Designing a nanobody against a BrnT family toxin

An exposed stretch of β-strand poses two chemical problems at once: its backbone offers hydrogen bonds only to a well-aligned partner, and its nonpolar side chains need a cover of matching shape. This site on a BrnT family toxin had such a strand, with acidic and basic residues around it that a binder also had to accommodate.

The target sequence was: MHVTFDPNKNSRNITDRGLSFERAVDFDFGTALIGSDERREYGEVRYIALGFLDARLHVLCFTETDDGIRVISFRKANSREVKRYDSTQTHD

The starting nanobody was: EVQLVESGGGLVQPGGSLTLSCAASGFTVSNSFMAWYRQAPGKKRELVAAIFSRGTTEYMDSVKGRFTISRDNAKNSVYLQMNSLRAEDTAVYYCARFRFSGPPSYSWGQGTLVTVSS

Predicted starting complex, target first:
């Protein structure tokens, strides 16, 4: 999977959050909850993945590319998002 | 309201095949992100296959070349063709549609059990 991004957004995310968008290659899509991002009309189809990086739940916003993804934003999940994720694991 | 109803699970021998179906109502599957997840006892639900809005498909590594996700817009349904089944594929399989449109919406089906055993 190939990961691309805006270098300026990445530099800001490293400064503000200590988190490089390059870390998306290590993001666990296998246990992630993935869905369409319909919060706004973006002019492109965007997705949100709620999943683990370094055993900590994160939120990855991205678009598809031909050979991977383009990262739009990447952050740690908040407590509400963690609770939501956990509830899906006990739903059965 | 959104409903997803899975079917097609059952008992099959290793090396066998099954086709899972997911009938959707309350939305159209065309241009929708749709996914199949599975969950074995004591494990987290894991993403098996996804079909993106533009039709691109992605699979977990252990099922690539064996499983195929597709959708049939006329029947408003999503399918998972499973070939060369192995014991480790034993799980409950769930069809899912998630949206992030203000409050997030997580829609699952009831699940269909696939058992691969000699």
């Amino acid at each position: 999977m190939h990961v691309t991004f805006d270098p300026n957004k990445n530099s800001r995310n490293i400064t503000d959050r200590g988190l490089s968008f390059e870390r998306a290659v290590d993001f666990d899509f296998g246990t992630a909850l993935i869905g369409s991002d319909e919060r706004r009309e973006y002019g492109e189809v965007r997705y949100i993945a709620l999943g683990f990086l370094d055993a900590r739940l994160h939120v990855l916003c991205f678009t598809e590319t031909d050979d991977g993804i383009r990262v739009i934003s990447f952050r740690k999940a908040n407590s509400r998002e963690v609770k939501r994720y956990d509830s899906t694991q006990t739903h059965d | 309201e959104v409903q997803l109803v899975e079917s097609g699970g059952g008992l099959v021998q290793p090396g066998g095949s099954l086709t899972l179906s997911c009938a959707a109502s309350g939305f159209t599957v065309s241009n929708s992100f749709m996914a199949w997840y599975r969950q074995a006892p004591g494990k987290k639900r894991e993403l098996v296959a996804a079909i993106f809005s533009r039709g691109t498909t992605e699979y977990m590594d252990s099922v690539k070349g064996r499983f195929t996700i597709s959708r049939d817009n006329a029947k408003n349904s999503v399918y998972l063709q499973m070939n060369s089944l192995r014991a480790e594929d034993t799980a409950v399989y769930y069809c899912a549609r998630f949206r992030f449109s203000g409050p997030p919406s997580y829609s699952w089906g009831q699940g269909t059990l696939v058992t691969v055993s000699s």

Residues are numbered sequentially along each chain, not by an antibody scheme, and every edit belongs to the binder. All structures and outcomes here were computed, and none was confirmed by experiment.

In the starting model, the binder's CDR3 loop ran along the strand, with F98 and F100 making backbone hydrogen bonds to target S36, and F100 also to E38 and R39. Binder F33 in CDR1 covered target I34 and Y47, CDR2 met target V45, Y47 and E64, and the framework bonded to the backbone of target G30, A32, I34 and Q89. This design served as the current lead.

The first candidate combined S53I, F98I and P103G, and predicted binding was weaker. Binder F98 had rested against target L33 and I34, binder S53 had bonded to target Y47, and P103 had no steady partner. The variant could not be placed reliably on the target, so the cause remained unclear.

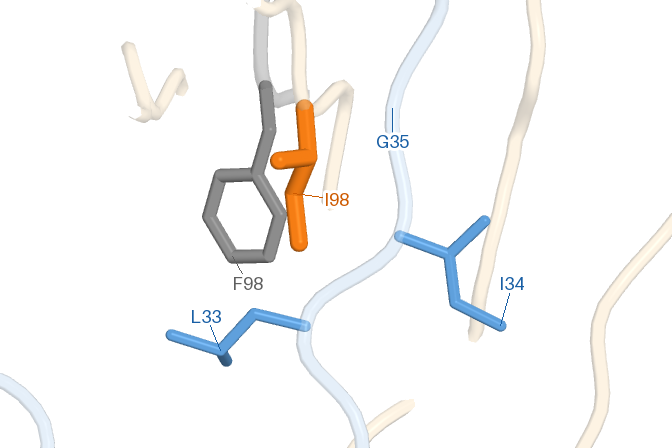
F98I is shown by target L33, I34 and G35, with the old side chain gray, the new one orange and target residues blue. Throughout, dashed lines are the polar contacts of just the one model drawn; the text goes by what most predictions agree on, which may be fewer bonds.

With S53W and F98R, computed binding went down sharply. No dependable model of the complex emerged. Arginine may have been costly because it brought a charge to the nonpolar target L33 and I34, but its effect could not be separated from that of the bulky tryptophan.

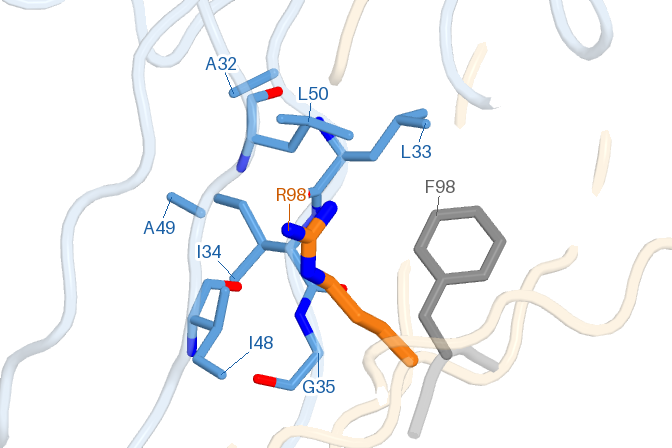
F98R is shown near target L33, I34, I48 and L50, with the variant laid onto the earlier design's pose.

The set S53I, S101F and Y106F was predicted to improve binding. Binder I53 lost serine's side-chain hydrogen bond to target Y47 but kept the backbone one, and offered target V45 a nonpolar neighbor. Binder F101 lay against target D37, R39 and I48, where serine had touched E38, and F106 stayed on target R84. CDR3 lost its backbone bonds to target S36, a cost that added nonpolar contact may have outweighed. All three edits passed into the current lead.

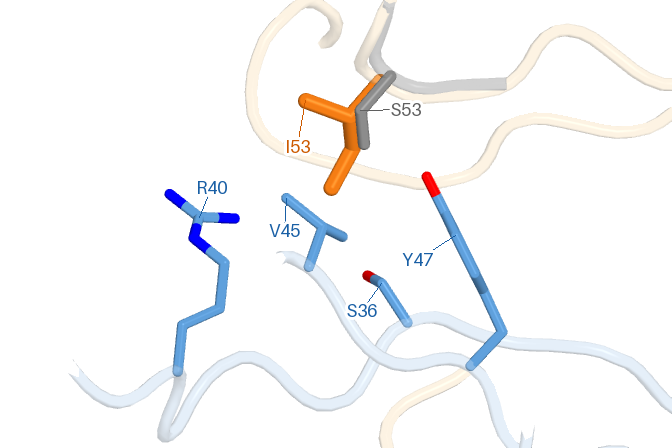
S53I is shown with target S36, R40, V45 and Y47.

F33S, tried alone, made predicted binding much weaker. The phenylalanine had spanned target I34, G35, S36 and Y47, and without it the binder had no reliable placement. Serine is too small to cover that surface, which suggests that the ring was an anchor.

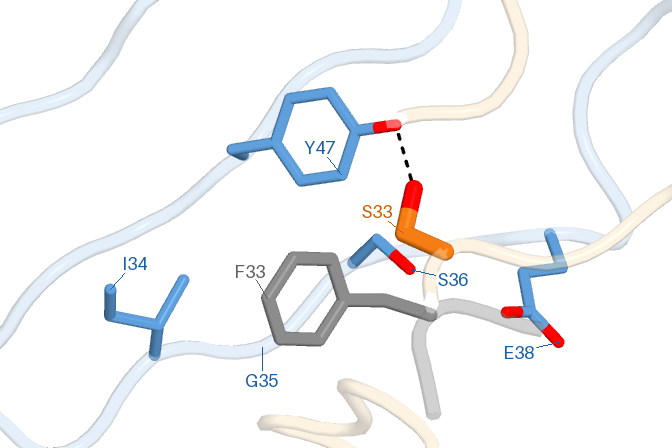
F33S is shown with target I34, G35, S36, E38 and Y47.

P104E in CDR3 was computed to be highly unfavorable. Neither residue touched the target steadily, yet contacts shifted elsewhere: binder F100 and S105 gained hydrogen bonds to target R84, while I53 left target V45. Proline restricts the backbone, so it may have been holding the loop in a useful shape.

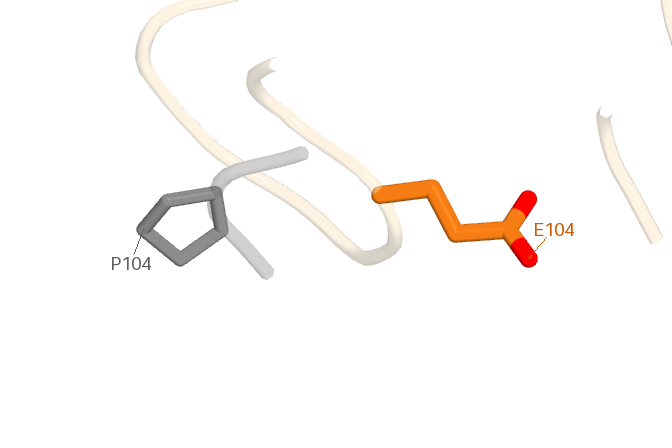
P104E is shown with the old binder laid onto the new pose and no target residue close enough to draw.

The next candidate carried I53W, R54H and G102Y, and computed binding fell steeply. Binder W53 reached target R40 but lost the backbone bond to Y47. Binder H54 touched target V45 in place of arginine's salt bridge to target E64, and T56 also lost its bond to that glutamate. Binder Y102 leaned on target R39, which glycine had only grazed. The new contacts apparently did not repay the polar ones lost from CDR2.

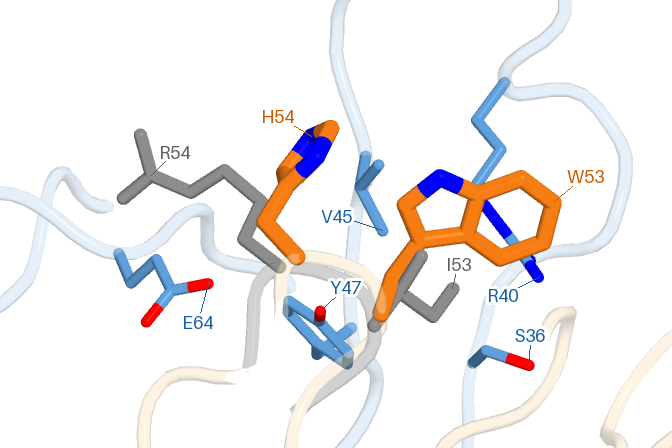
I53W and R54H are shown with target R40, V45, Y47 and E64.

F100E was predicted to impair binding severely. The ring had lain across target L33, G35, I48 and L50, whereas glutamate kept only I48. The likely penalty was twofold: a hydrophobic patch lost its cover, and a carboxylate sat where nonpolar neighbors could not replace its water.

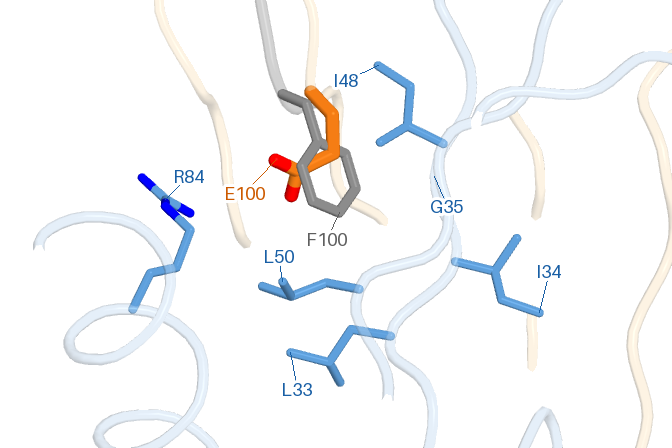
F100E is shown with target L33, G35, I48 and L50.

Predicted binding was also much weaker with F52L, I53W and R97K. In the current lead, binder F52 met target Y47 and E64, I53 met target V45 and Y47, and R97 formed a salt bridge with target E38. The variant's position was too uncertain to trace those contacts. Every candidate with W53 had fared badly, though always alongside other edits.

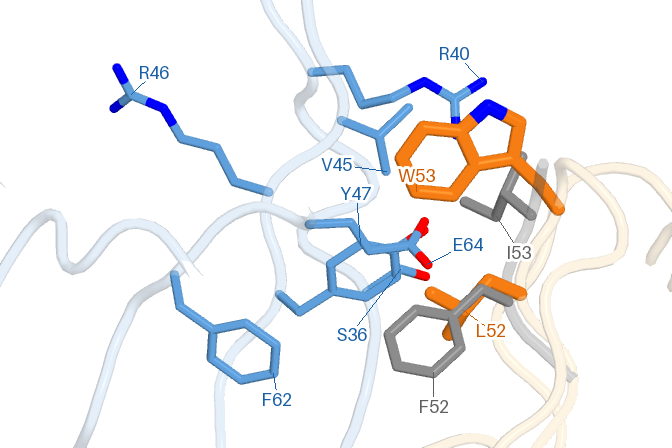
I53W and F52L are shown near target V45, Y47, F62 and E64, with the variant laid onto the earlier design's pose.

I53V left computed binding essentially unchanged. Valine preserved the contact with target V45 and the backbone bond to Y47, and also nestled against that tyrosine. Either β-branched side chain seemed sufficient here, and the current lead kept I53.

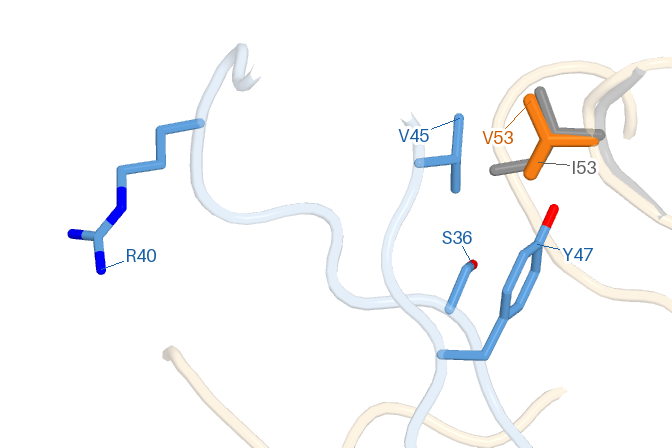
I53V is shown with target S36, R40, V45 and Y47.

Pairing F52Y with S105Y was computed to be unfavorable. Binder Y52 added target F62 to its contacts with Y47 and E64, and binder Y105 reached target R84, where serine had no steady partner. Meanwhile, binder S32, F33 and Y37 lost contacts with target E38, S36 and L33, respectively. Gains at the margins may have come at the expense of the fit along the strand.

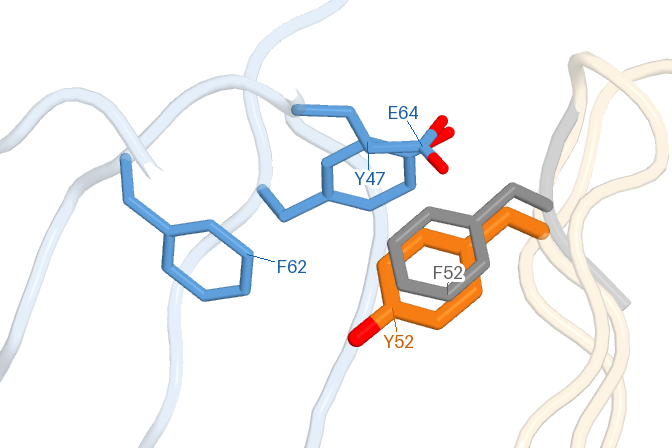
F52Y is shown with target Y47, F62 and E64.

After S32R in CDR1, computed binding went down. Serine's hydrogen bond to target E38 became a salt bridge, while binder Y37 lost touch with target L33. Binder R97 already paired with that glutamate, so another long, flexible cation may have gained too little to pay for being held still.

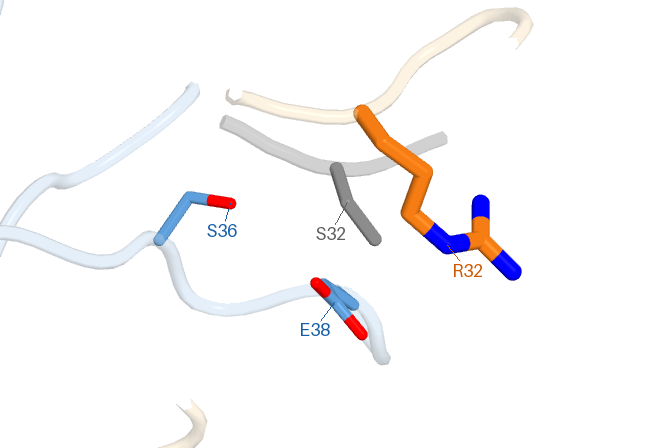
S32R is shown with target S36 and E38.

R54K and F106I together weakened predicted binding greatly. Binder R54 had paired with target E64, and F106 had rested on target R84. Lysine keeps the charge but lacks arginine's forked hydrogen-bonding group, and isoleucine lacks a flat aromatic face. Either could have mattered, but the modelled complex was too uncertain to say.

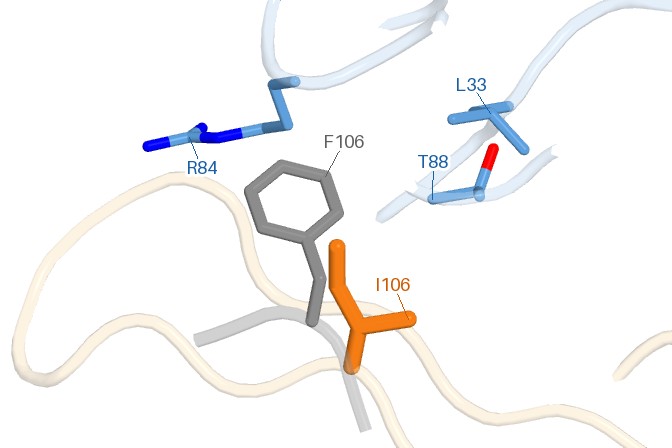
F106I is shown with target L33, R84 and T88.

F101A with F106Y made little difference to computed binding. Alanine exchanged the ring's contacts with target D37, R39 and I48 for one with E38, and binder Y106 touched target L33 as well as R84. CDR3 gained backbone bonds to target S36 and E38, while binder F33 lost contact with target G35 and S36. These changes seemed to cancel, and the current lead stood.

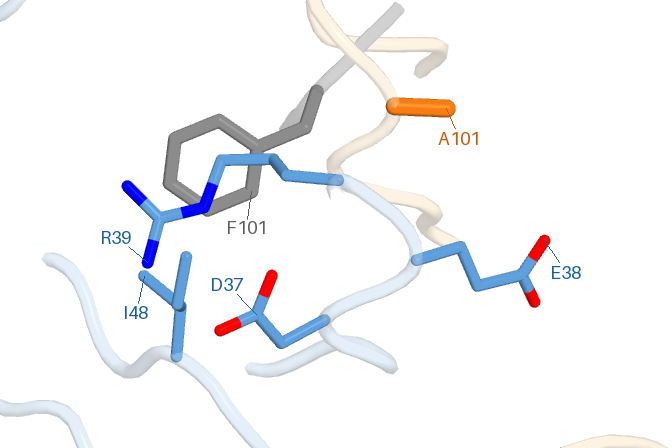
F101A is shown with target D37, E38, R39 and I48.

When F101A came with S105Y instead, predicted binding was stronger. Binder A101 again touched target E38, and F98 and F100 again recovered their backbone bonds to target S36, suggesting that a small residue at 101 let the backbones align. Binder K44 also met the target's F52. Position 105 had no steady contact before or after, so its contribution was unexplained. Neither edit could take sole credit, and both joined the current lead.

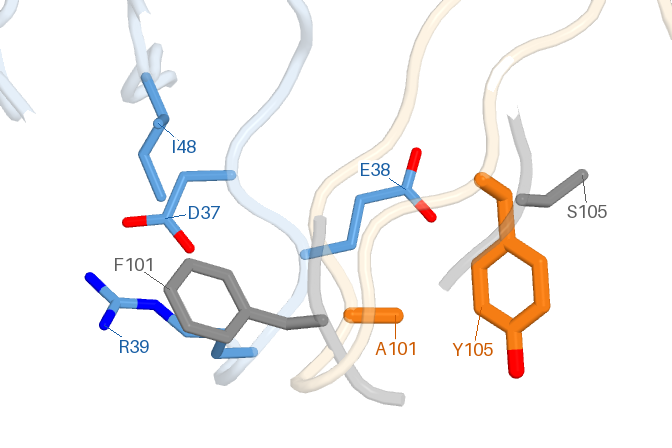
F101A and S105Y are shown with target D37, E38, R39 and I48.

F33R combined with F98L was computed to be strongly unfavorable. Both binder rings had touched target I34, with F33 also on target Y47 and F98 on target L33. The variant found no trustworthy placement, and this candidate alone could not reveal which replacement was responsible.

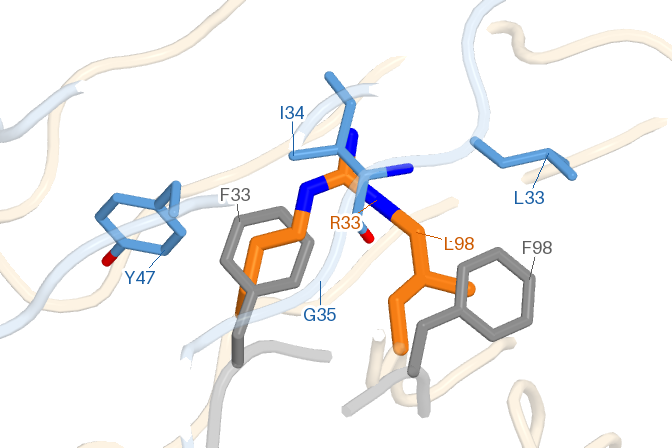
F98L and F33R are shown with target L33, I34, G35 and Y47.

F33M and P104D sent computed binding far down. Methionine still covered target I34 and Y47 and added G35. In the current lead, binder P104 lay against target R84 and bonded to it through the backbone, but aspartate did neither, despite its complementary charge. Binder F100 also lost its backbone bond to target E38. As with P104E, a changed loop shape was plausible, although methionine may have shared the blame.

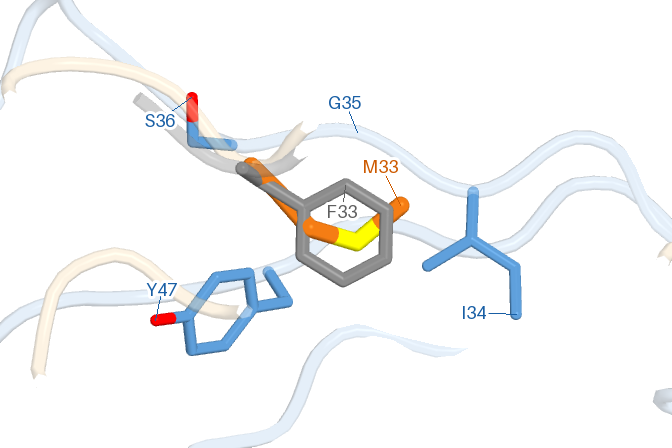
F33M is shown with target I34, G35, S36 and Y47.

A candidate bearing F33R, P104E and F106Y had much weaker predicted binding. Its placement was unreliable, leaving unknown the fate of the contacts from binder 33 to target I34 and Y47, and from binder 104 and 106 to target R84. The result agreed with the earlier single edits at 33 and 104, whereas Y106 had been tolerated before.

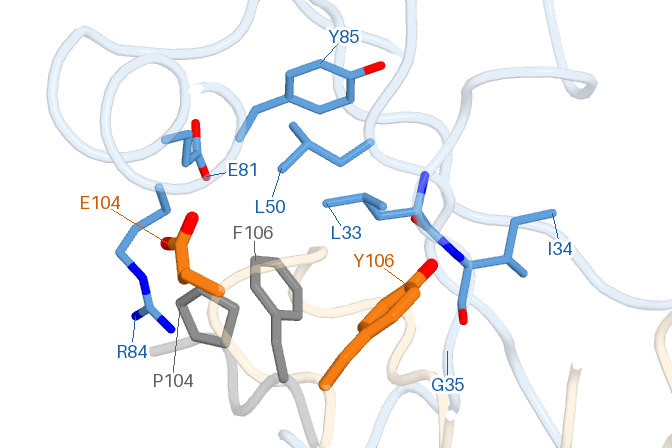
F106Y and P104E are shown near target L33, E81, R84 and Y85, with the variant laid onto the earlier design's pose.

With F98L alone, computed binding went up. Leucine kept the contacts with target L33 and I34 and the backbone bond to S36, while binder F106 lost touch with target T88. The contacts did not explain the gain, though a smaller hydrophobic side chain may have fitted more easily. The result pointed to F33R as the likely liability in their earlier pairing, and L98 entered the current lead.

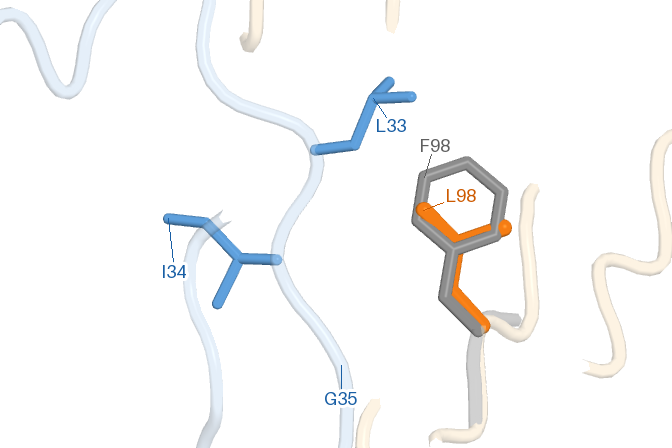
F98L is shown with target L33, I34 and G35.

F52Y on its own was predicted to impair binding greatly. Tyrosine still met target Y47 and E64, but binder R99 and F100 each lost a contact with target E38, and binder Q39 lost its bond to the backbone of target Q89. Accommodating the hydroxyl may have shifted the binder, which would also fit the earlier decline with F52Y and S105Y. The current lead kept F52.

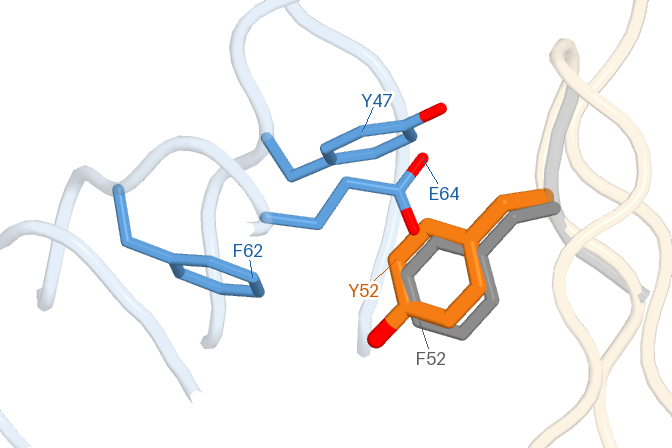
F52Y is shown beside target Y47, F62 and E64.

The best design overall carried S53I, F98L, S101A, S105Y and Y106F, and its predicted binding was much stronger than that of the start, with a confidently modelled interface.

Its sequence was: EVQLVESGGGLVQPGGSLTLSCAASGFTVSNSFMAWYRQAPGKKRELVAAIFIRGTTEYMDSVKGRFTISRDNAKNSVYLQMNSLRAEDTAVYYCARLRFAGPPYFSWGQGTLVTVSS

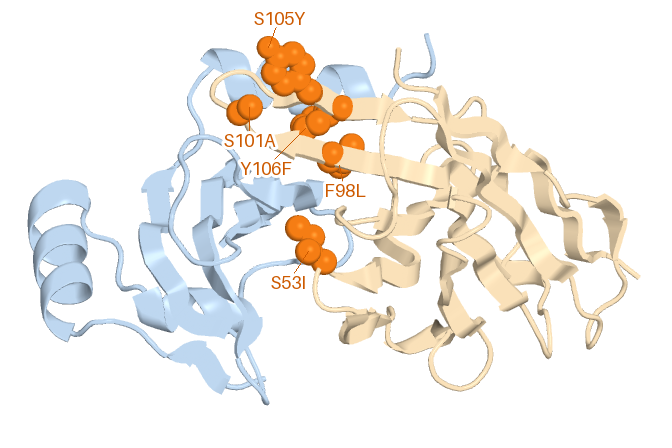
The whole final complex is shown with the target pale blue, the binder pale orange and the side chains that differ from the start as orange spheres.

For this target, the predictions favored a binder that paired its CDR3 backbone with target S36, E38 and R39 while covering the nonpolar surface nearby. That meant phenylalanine at binder 33 over target I34 and Y47, leucine at 98 against target L33 and I34, and phenylalanine at 100 over target G35 and I48. The preferred loop also had proline at 104 and an aromatic ring at 106 beside target R84, with A101 and Y105 supported only as a pair. In CDR2, the predictions favored phenylalanine at 52 and isoleucine or valine at 53, with R54 and T56 retained against target E64. Framework residues such as Y37, R45 and L47 completed the interface but were never varied.

The predictions argued against serine at binder 33, glutamate at 100 or 104, arginine at 32 and tyrosine at 52. Arginine at 33 or 98 and tryptophan at 53 were also suspect, though tested only in combinations. Overall, computed binding favored a close nonpolar fit and aligned backbones over added bulk or charge.